An arginine reaching out from a helix to meet two acidic binder side chains is the most distinctive residue of this site. It belongs to the target, a four helix bundle protein from Comamonas, shown here as what may be a single domain. All structures and binding effects below are computed rather than measured.

Target sequence: MALTTDLDIYKQASGLLSLAIDVQAQIPRAFRASMGCRIADECVELLVLIGRANAARTGPARAAHIDALLERLEVARFLLRAAHDHKQRLISTSLWTRSIAISDSISKQAHGWLKSARQRP

Starting minibinder, 92 residues: SLEEEEEEIDKQFDKALAALDREFAKMYAEIEYAEEEEAEEAEAELSIESALAKYKALKEYNKKDAKIMKKYGFEVEEDYDDEAFEFLEELQ

The two are predicted to dock like this:
């Protein structure tokens, strides 16, 4: 079993967490509790789910954690898009573009991992 | 006032993030990049540690904001679950 922290998908998700903290620093105070903190918490959940998927002992258990990971990733994507598309442009286009690249990498890796997990008992 | 106290913790948070950026920048500068693979792994490890340290700072900010909000009579949600963060720290 590889260490979770050595997995590229974990490294990518930690990068998304770091980006979410940068979003917190950019947004107006009125949105920090609702939008900024929510994005960061979703990113932490991604890391937890990757850790649980790595530690899972069966393919079905691993697949369940990866399915949850993909669902939470879509929530994080939605929140980041909403922050960027907001009339007040809560995050910069630079941060938005970086978030797309990172989340796409996570998604691709998660789908490959899910396929592998479903092939095992 | 509520606004003054919130502005103060906002400044403290911004300063905390800037201090973390400087601290980790020193750690990145101390990494010898003799081999590409070794340097990439060391940089990735520091990047993970940086993200978790910043998240901890964010949670401390949220705790302070919750205390200020309670002081001025506002309802706030209860404590955040530290279990997820502790799980991640064990992985390090």
């Amino acid at each position: 079993m590889a260490l979770t922290t050595d997995l590229d998908i974990y490294k990518q998700a930690s990068g998304l967490l770091s980006l979410a903290i940068d979003v917190q620093a950019q947004i107006p105070r009125a949105f920090r509790a609702s939008m900024g903190c929510r994005i960061a918490d979703e990113c932490v959940e991604l890391l937890v789910l990757i850790g649980r998927a790595n530690a899972a002992r069966t393919g079905p258990a691993r697949a369940a954690h990866i399915d949850a990971l993909l669902e939470r990733l879509e929530v994080a994507r939605f929140l980041l898009r909403a922050a960027h598309d907001h009339k007040q442009r809560l995050i910069s286009t630079s941060l938005w573009t970086r978030s797309i690249a990172i989340s796409d990498s996570i998604s691709k890796q998660a789908h490959g991992w899910l396929k592998s997990a479903r092939q095992r008992p | 006032s509520l606004e003054e106290e919130e502005e103060e913790i906002d400044k403290q948070f911004d300063k905390a993030l800037a201090a973390l950026d400087r601290e980790f920048a020193k750690m990145y500068a101390e990494i010898e990049y003799a081999e590409e693979e070794e340097a990439e792994e060391a940089e990735a490890e520091l990047s993970i540690e940086s993200a978790l340290a910043k998240y901890k700072a964010l949670k401390e900010y949220n705790k302070k904001d919750a205390k200020i909000m309670k002081k001025y009579g506002f309802e706030v949600e209860e404590d955040y679950d530290d279990e997820a963060f502790e799980f991640l720290e064990e992985l390090q």

That arginine is Arg29, and it meets Glu6 and Asp10 of the binder's first helix. The binder's second helix crosses target Leu17, Ile21 and Val44, while its third lies against target Tyr10, Leu47 and Val48. Each round mutates the running best, initially this design.

## Round 1: Y55E and A84V

Introduce Y55E with A84V and what you get is a steep decline in predicted binding. Binder Tyr55 ordinarily rests against target Leu17, Ala40 and Val44 and hydrogen-bonds to Asp41, while binder Ala84 grazes target Val44 and Val48. The variant cannot be placed reliably. Glutamate plausibly suits neither the nonpolar patch nor the acidic Asp41, though the valine may share the blame.

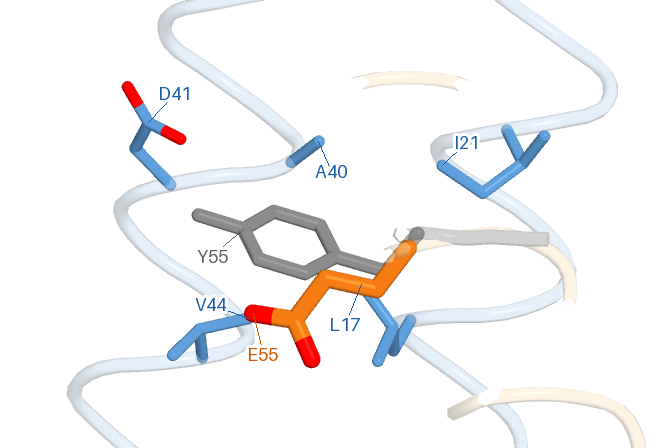
Y55E overlaid on the earlier pose, with the old side chain gray, the new one orange, and target Leu17, Ala40, Asp41 and Val44 blue. Each close-up shows one of several predicted models, with close polar atoms joined by dashes; the text counts only contacts that most of the models share.

## Round 2: L58F and Y80K

Versus the running best, the L58F and Y80K variant is predicted to be the stronger binder. Phe58 keeps the leucine's contacts with target Ile21 and Gln24 and extends to Gly36, Cys37 and Ala40. Binder loop position 80 makes no lasting contact before or after. The ring's wider coverage is the likelier cause, although neither mutation is tested alone. Both carry forward.

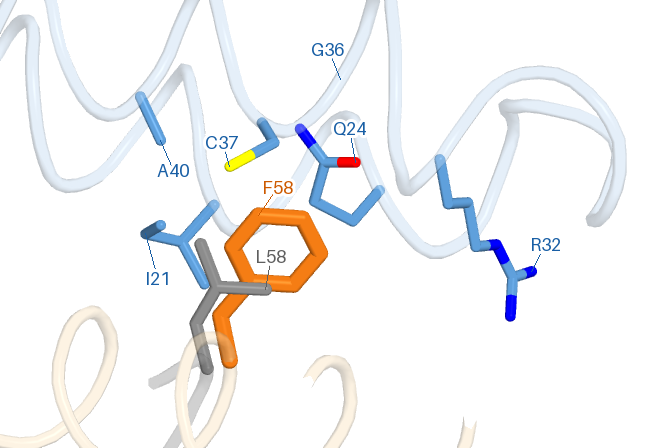
L58F with target Ile21, Gln24, Gly36, Cys37 and Ala40.

## Round 3: E6F

The computed verdict on E6F is greatly reduced binding. Binder Glu6 lies along target Arg29 and forms a salt bridge with it. Phenylalanine cannot supply that charge pairing, which may be why no dependable complex emerges.

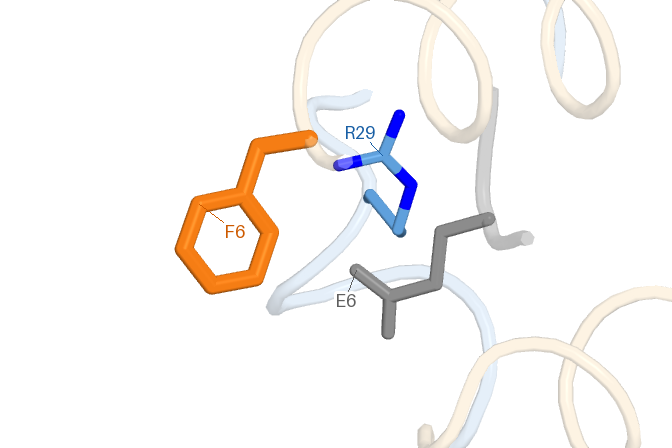
E6F overlaid on the earlier pose, beside target Arg29.

## Round 4: Y55R and Y61Q

Relative to the running best, Y55R with Y61Q seems to strongly disfavor complex formation in the model. Binder Tyr55 covers target Leu17, Ile21, Ala40 and Val44, and binder Tyr61 hydrogen-bonds to target Arg32. With both replaced, the binder's placement is uncertain. Burying arginine's charge on a nonpolar patch is probably costly, but the two effects cannot be separated.

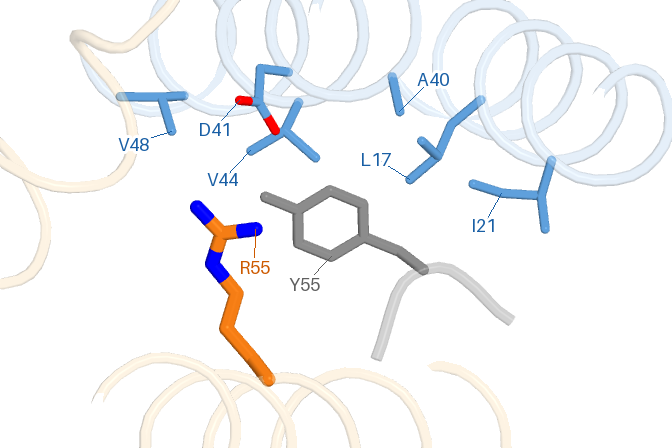
Y55R overlaid on the earlier pose, among target Leu17, Ile21, Asp41 and Val44.

## Round 5: A84L

On the matter of A84L, predicted binding suffers badly. Binder Ala84 only brushes target Val44 and Val48, so a larger nonpolar group might seem attractive, yet the leucine variant finds no convincing fit. There may be too little room.

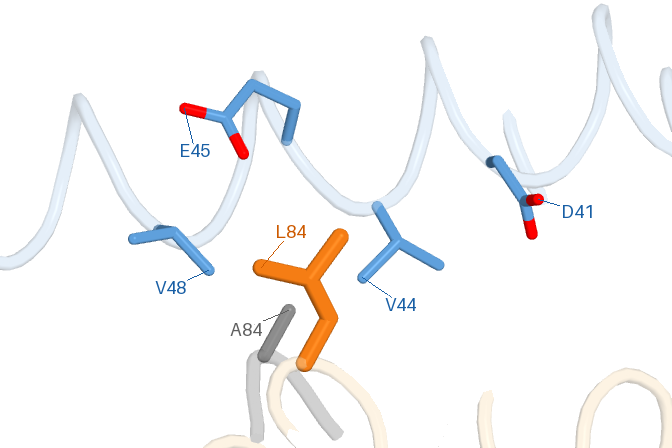
A84L with target Asp41, Val44, Glu45 and Val48.

## Round 6: E6Y and K59V

Introduce E6Y with K59V and what you get is a large drop in modelled binding. Two salt bridges are removed together, from binder Glu6 to target Arg29 and from binder Lys59 to target Asp41. No trustworthy arrangement remains, and this round alone cannot say which mutation matters.

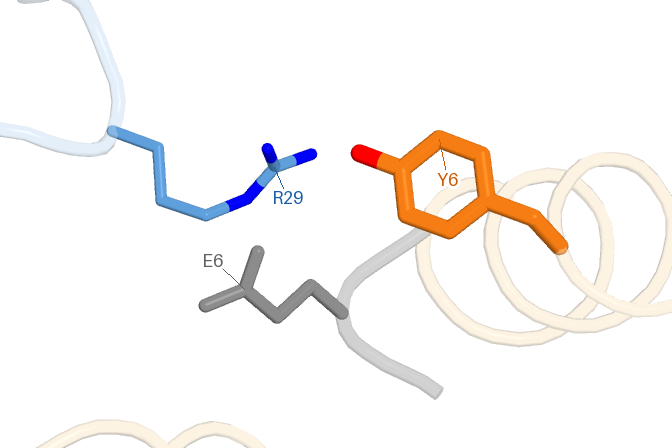
E6Y overlaid on the earlier pose, beside target Arg29.

## Round 7: A51V and F58L

Versus the running best, the A51V and F58L variant is expected to be much the weaker binder. Val51 keeps target Leu17 and Ser18 but loses Ser14, and Leu58 retains only target Gln24. Target Arg29 trades binder Glu6 and Asp10 for Asp21, suggesting that the binder slides. Leu58 does reach target Ile21 in the starting design, so the bulkier valine may contribute to the shift.

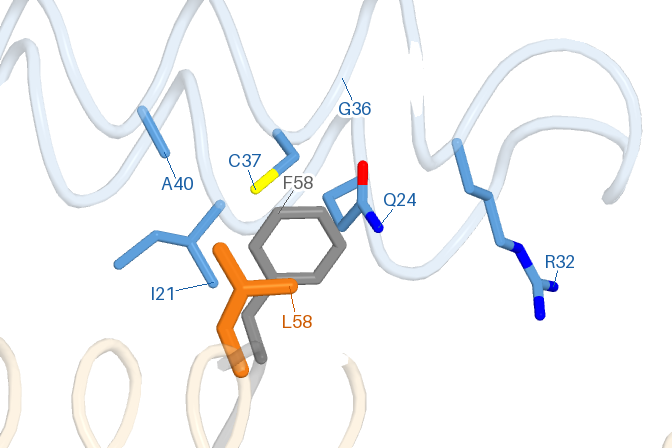
F58L with target Ile21, Gln24, Cys37 and Ala40.

## Round 8: L52A

The predicted verdict on L52A is sharply reduced binding. Binder Leu52 just skims target Leu17 and Leu47, and alanine has no stable contact. Nearby, binder Ile48 and Ala51 lose target Ser14 and Ser18, respectively. These modest changes do not explain so large an effect.

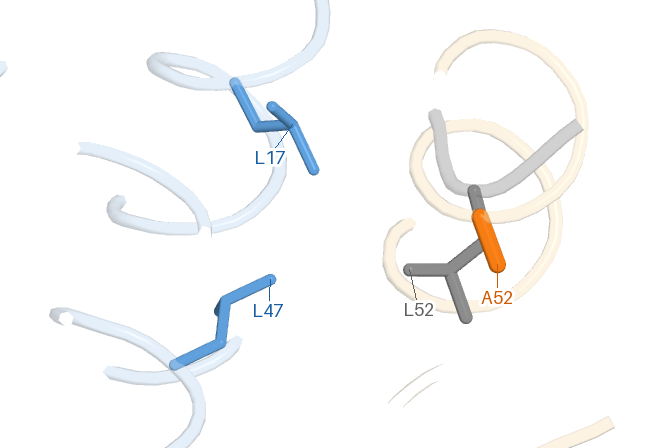
L52A with target Leu17 and Leu47.

## Round 9: E6Y

Relative to the running best, E6Y alone is predicted to strongly disfavor complex formation. The salt bridge to target Arg29 is lost, and the binder has no well-defined position. This mutation could therefore account for round 6 by itself. Two aromatic replacements faring alike suggest that the negative charge is what matters.

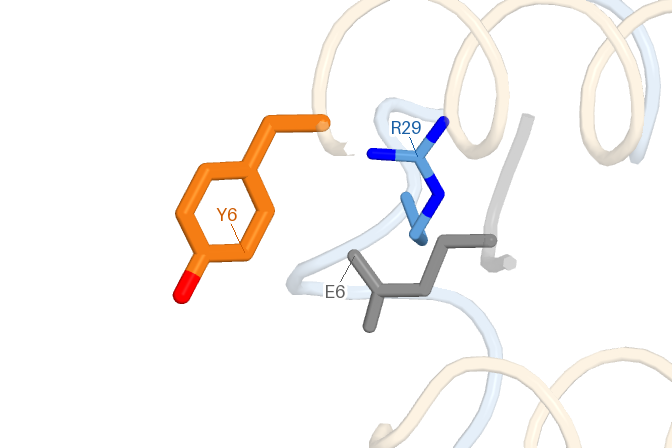
E6Y superimposed on the earlier pose, next to target Arg29.

## Round 10: D10W and Y55V

On the matter of D10W with Y55V, computed binding suffers heavily. Tryptophan cannot reproduce binder Asp10's salt bridges to target Arg29 and Arg32. Valine, though nonpolar, probably lacks the tyrosine's reach across target Leu17, Ile21 and Val44. Either change could explain why the complex is left unresolved.

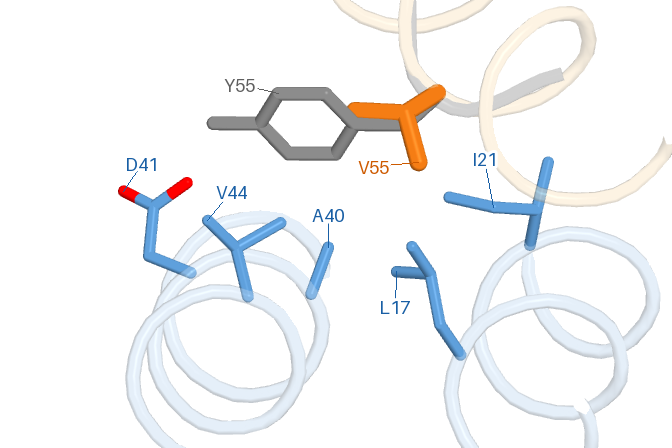
Y55V overlaid on the earlier pose, among target Leu17, Ile21, Ala40 and Val44.

## Round 11: A84E

Introduce A84E and what you get is a decline in predicted binding. Glutamate makes fuller contact with target Val48 than alanine does, but brings its charge near target Glu45. Repulsion may outweigh the added contact, and, as with leucine, size may also count against it.

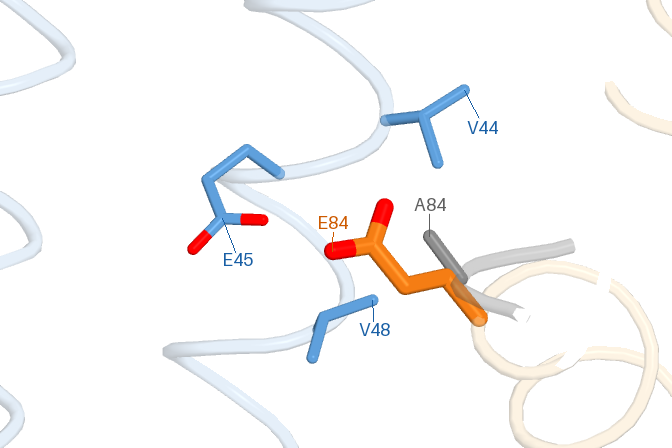
A84E with target Val44, Glu45 and Val48.

## Round 12: S47M

Versus the running best, the S47M variant is modelled as the stronger binder. Serine has no persistent target partner, whereas methionine lies against target Lys11, Ser14 and Gly15. Binder Glu41 also gains a salt bridge to Lys11. The longer side chain probably fills space left open by the small serine and glycine on the target helix. S47M carries forward.

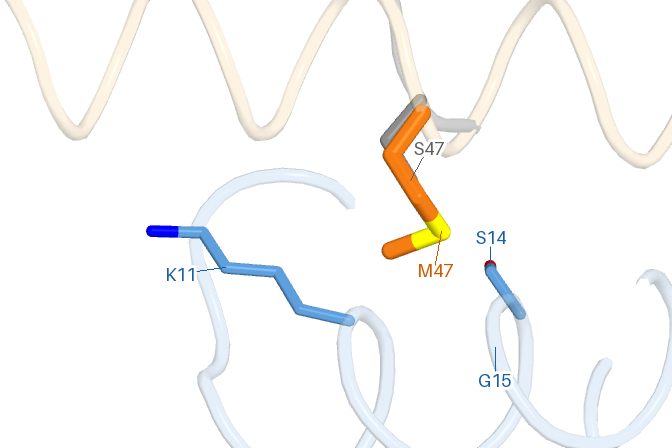
S47M with target Lys11, Ser14 and Gly15.

## Round 13: E7A and D10P

The computed verdict on E7A with D10P is much reduced binding. Binder position 7 makes only glancing contact with target Arg29 either way. Pro10 touches Arg29 but loses the aspartate's salt bridges to it and to target Arg32. Proline also tends to disrupt helices, making D10P the likelier cause, though it is not isolated.

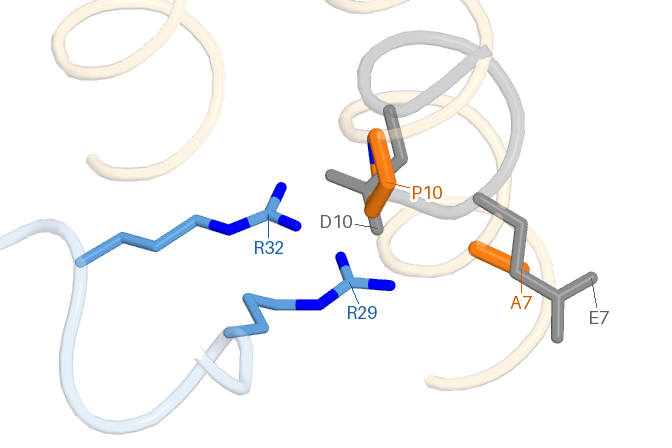
D10P and E7A with target Arg29 and Arg32.

## Round 14: L88E

Relative to the running best, L88E appears in the model to disfavor complex formation severely. Binder Leu88 nestles among target Tyr10, Leu47 and Val48, while the glutamate variant has no reliable placement. Removing water from a carboxylate in such a nonpolar spot is probably too expensive.

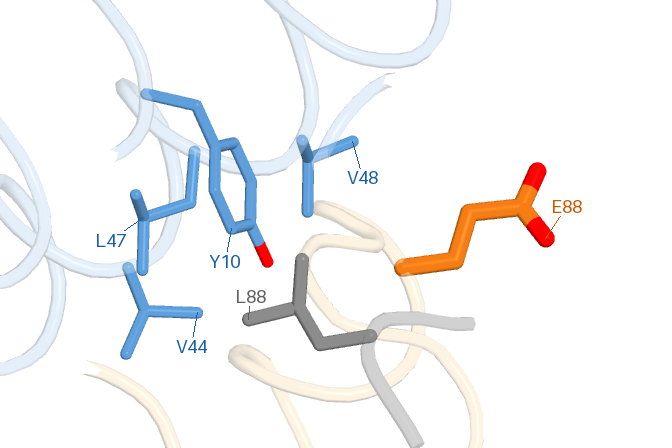
L88E overlaid on the earlier pose, among target Tyr10, Val44, Leu47 and Val48.

## Round 15: M47I and K59I

On the matter of M47I with K59I, predicted binding improves. Ile47 keeps target Lys11 and Ser14 but releases Gly15, and Ile59 gives up the salt bridge to target Asp41 without finding a new partner. Binder Ile48 and Lys54 gain contacts with target Lys11 and Ser18, respectively. Binder Glu41 leaves the like-charged target Asp6 but loses its bridge to Lys11, and binder Asp81 approaches target Asp41. This mixed picture does not clearly explain the gain or credit either mutation. Both carry forward.

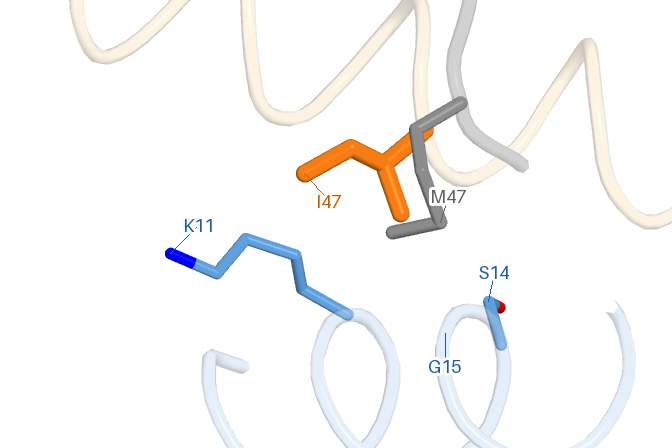
M47I with target Lys11, Ser14 and Gly15.

## Round 16: A53G and F87I

Introduce A53G with F87I and what you get is a steep fall in expected binding. Binder Ala53 has no regular target contact, whereas binder Phe87 leans on target Val48. The variant settles into no clear complex. Glycine may destabilize the second helix, isoleucine may fit less well than the ring, or both.

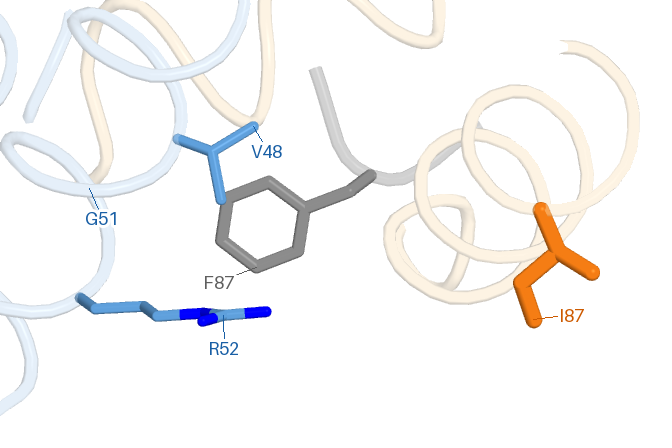
F87I overlaid on the earlier pose, near target Val48, Gly51 and Arg52.

## The overall best

The round 15 design is the overall best, predicted to bind far better than the start and with a confidently modelled interface. Its net mutations are S47I, L58F, K59I and Y80K.

Final sequence: SLEEEEEEIDKQFDKALAALDREFAKMYAEIEYAEEEEAEEAEAELIIESALAKYKAFIEYNKKDAKIMKKYGFEVEEDKDDEAFEFLEELQ

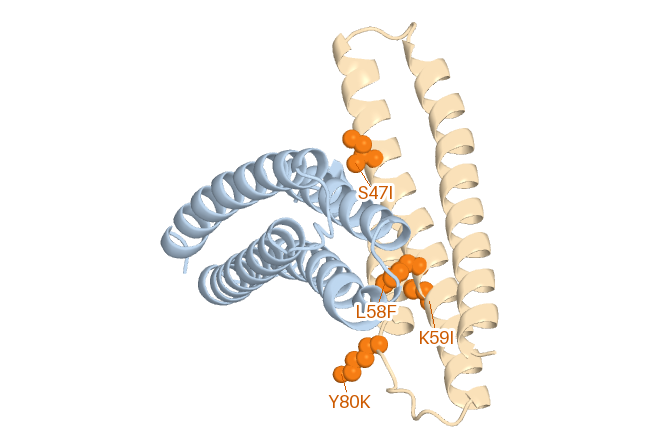
The final complex, with the target pale blue, the binder pale orange, and side chains that differ from the start as orange spheres.

## What this target wants

The predictions favor a nonpolar center with charge pairing at its edge. Acidic side chains at binder positions 6 and 10 meet target Arg29, with position 10 also reaching Arg32. Aromatic rings at 55 and 58 together cover target Leu17, Ile21, Ala40 and Val44. Methionine or isoleucine suits position 47, opposite target Lys11 and Ser14. Binder Phe87 and Leu88 cover the patch around target Val48, and binder Leu52 is worth keeping despite its light contact. The salt bridge from position 59 appears dispensable.

The same predictions argue against aromatics at binder position 6, an acid at 88, and enlarging Ala84. Less certainly, because they occur only in paired mutations, they also discourage charged or small residues at 55, valine at 51, and proline or glycine within the interface helices.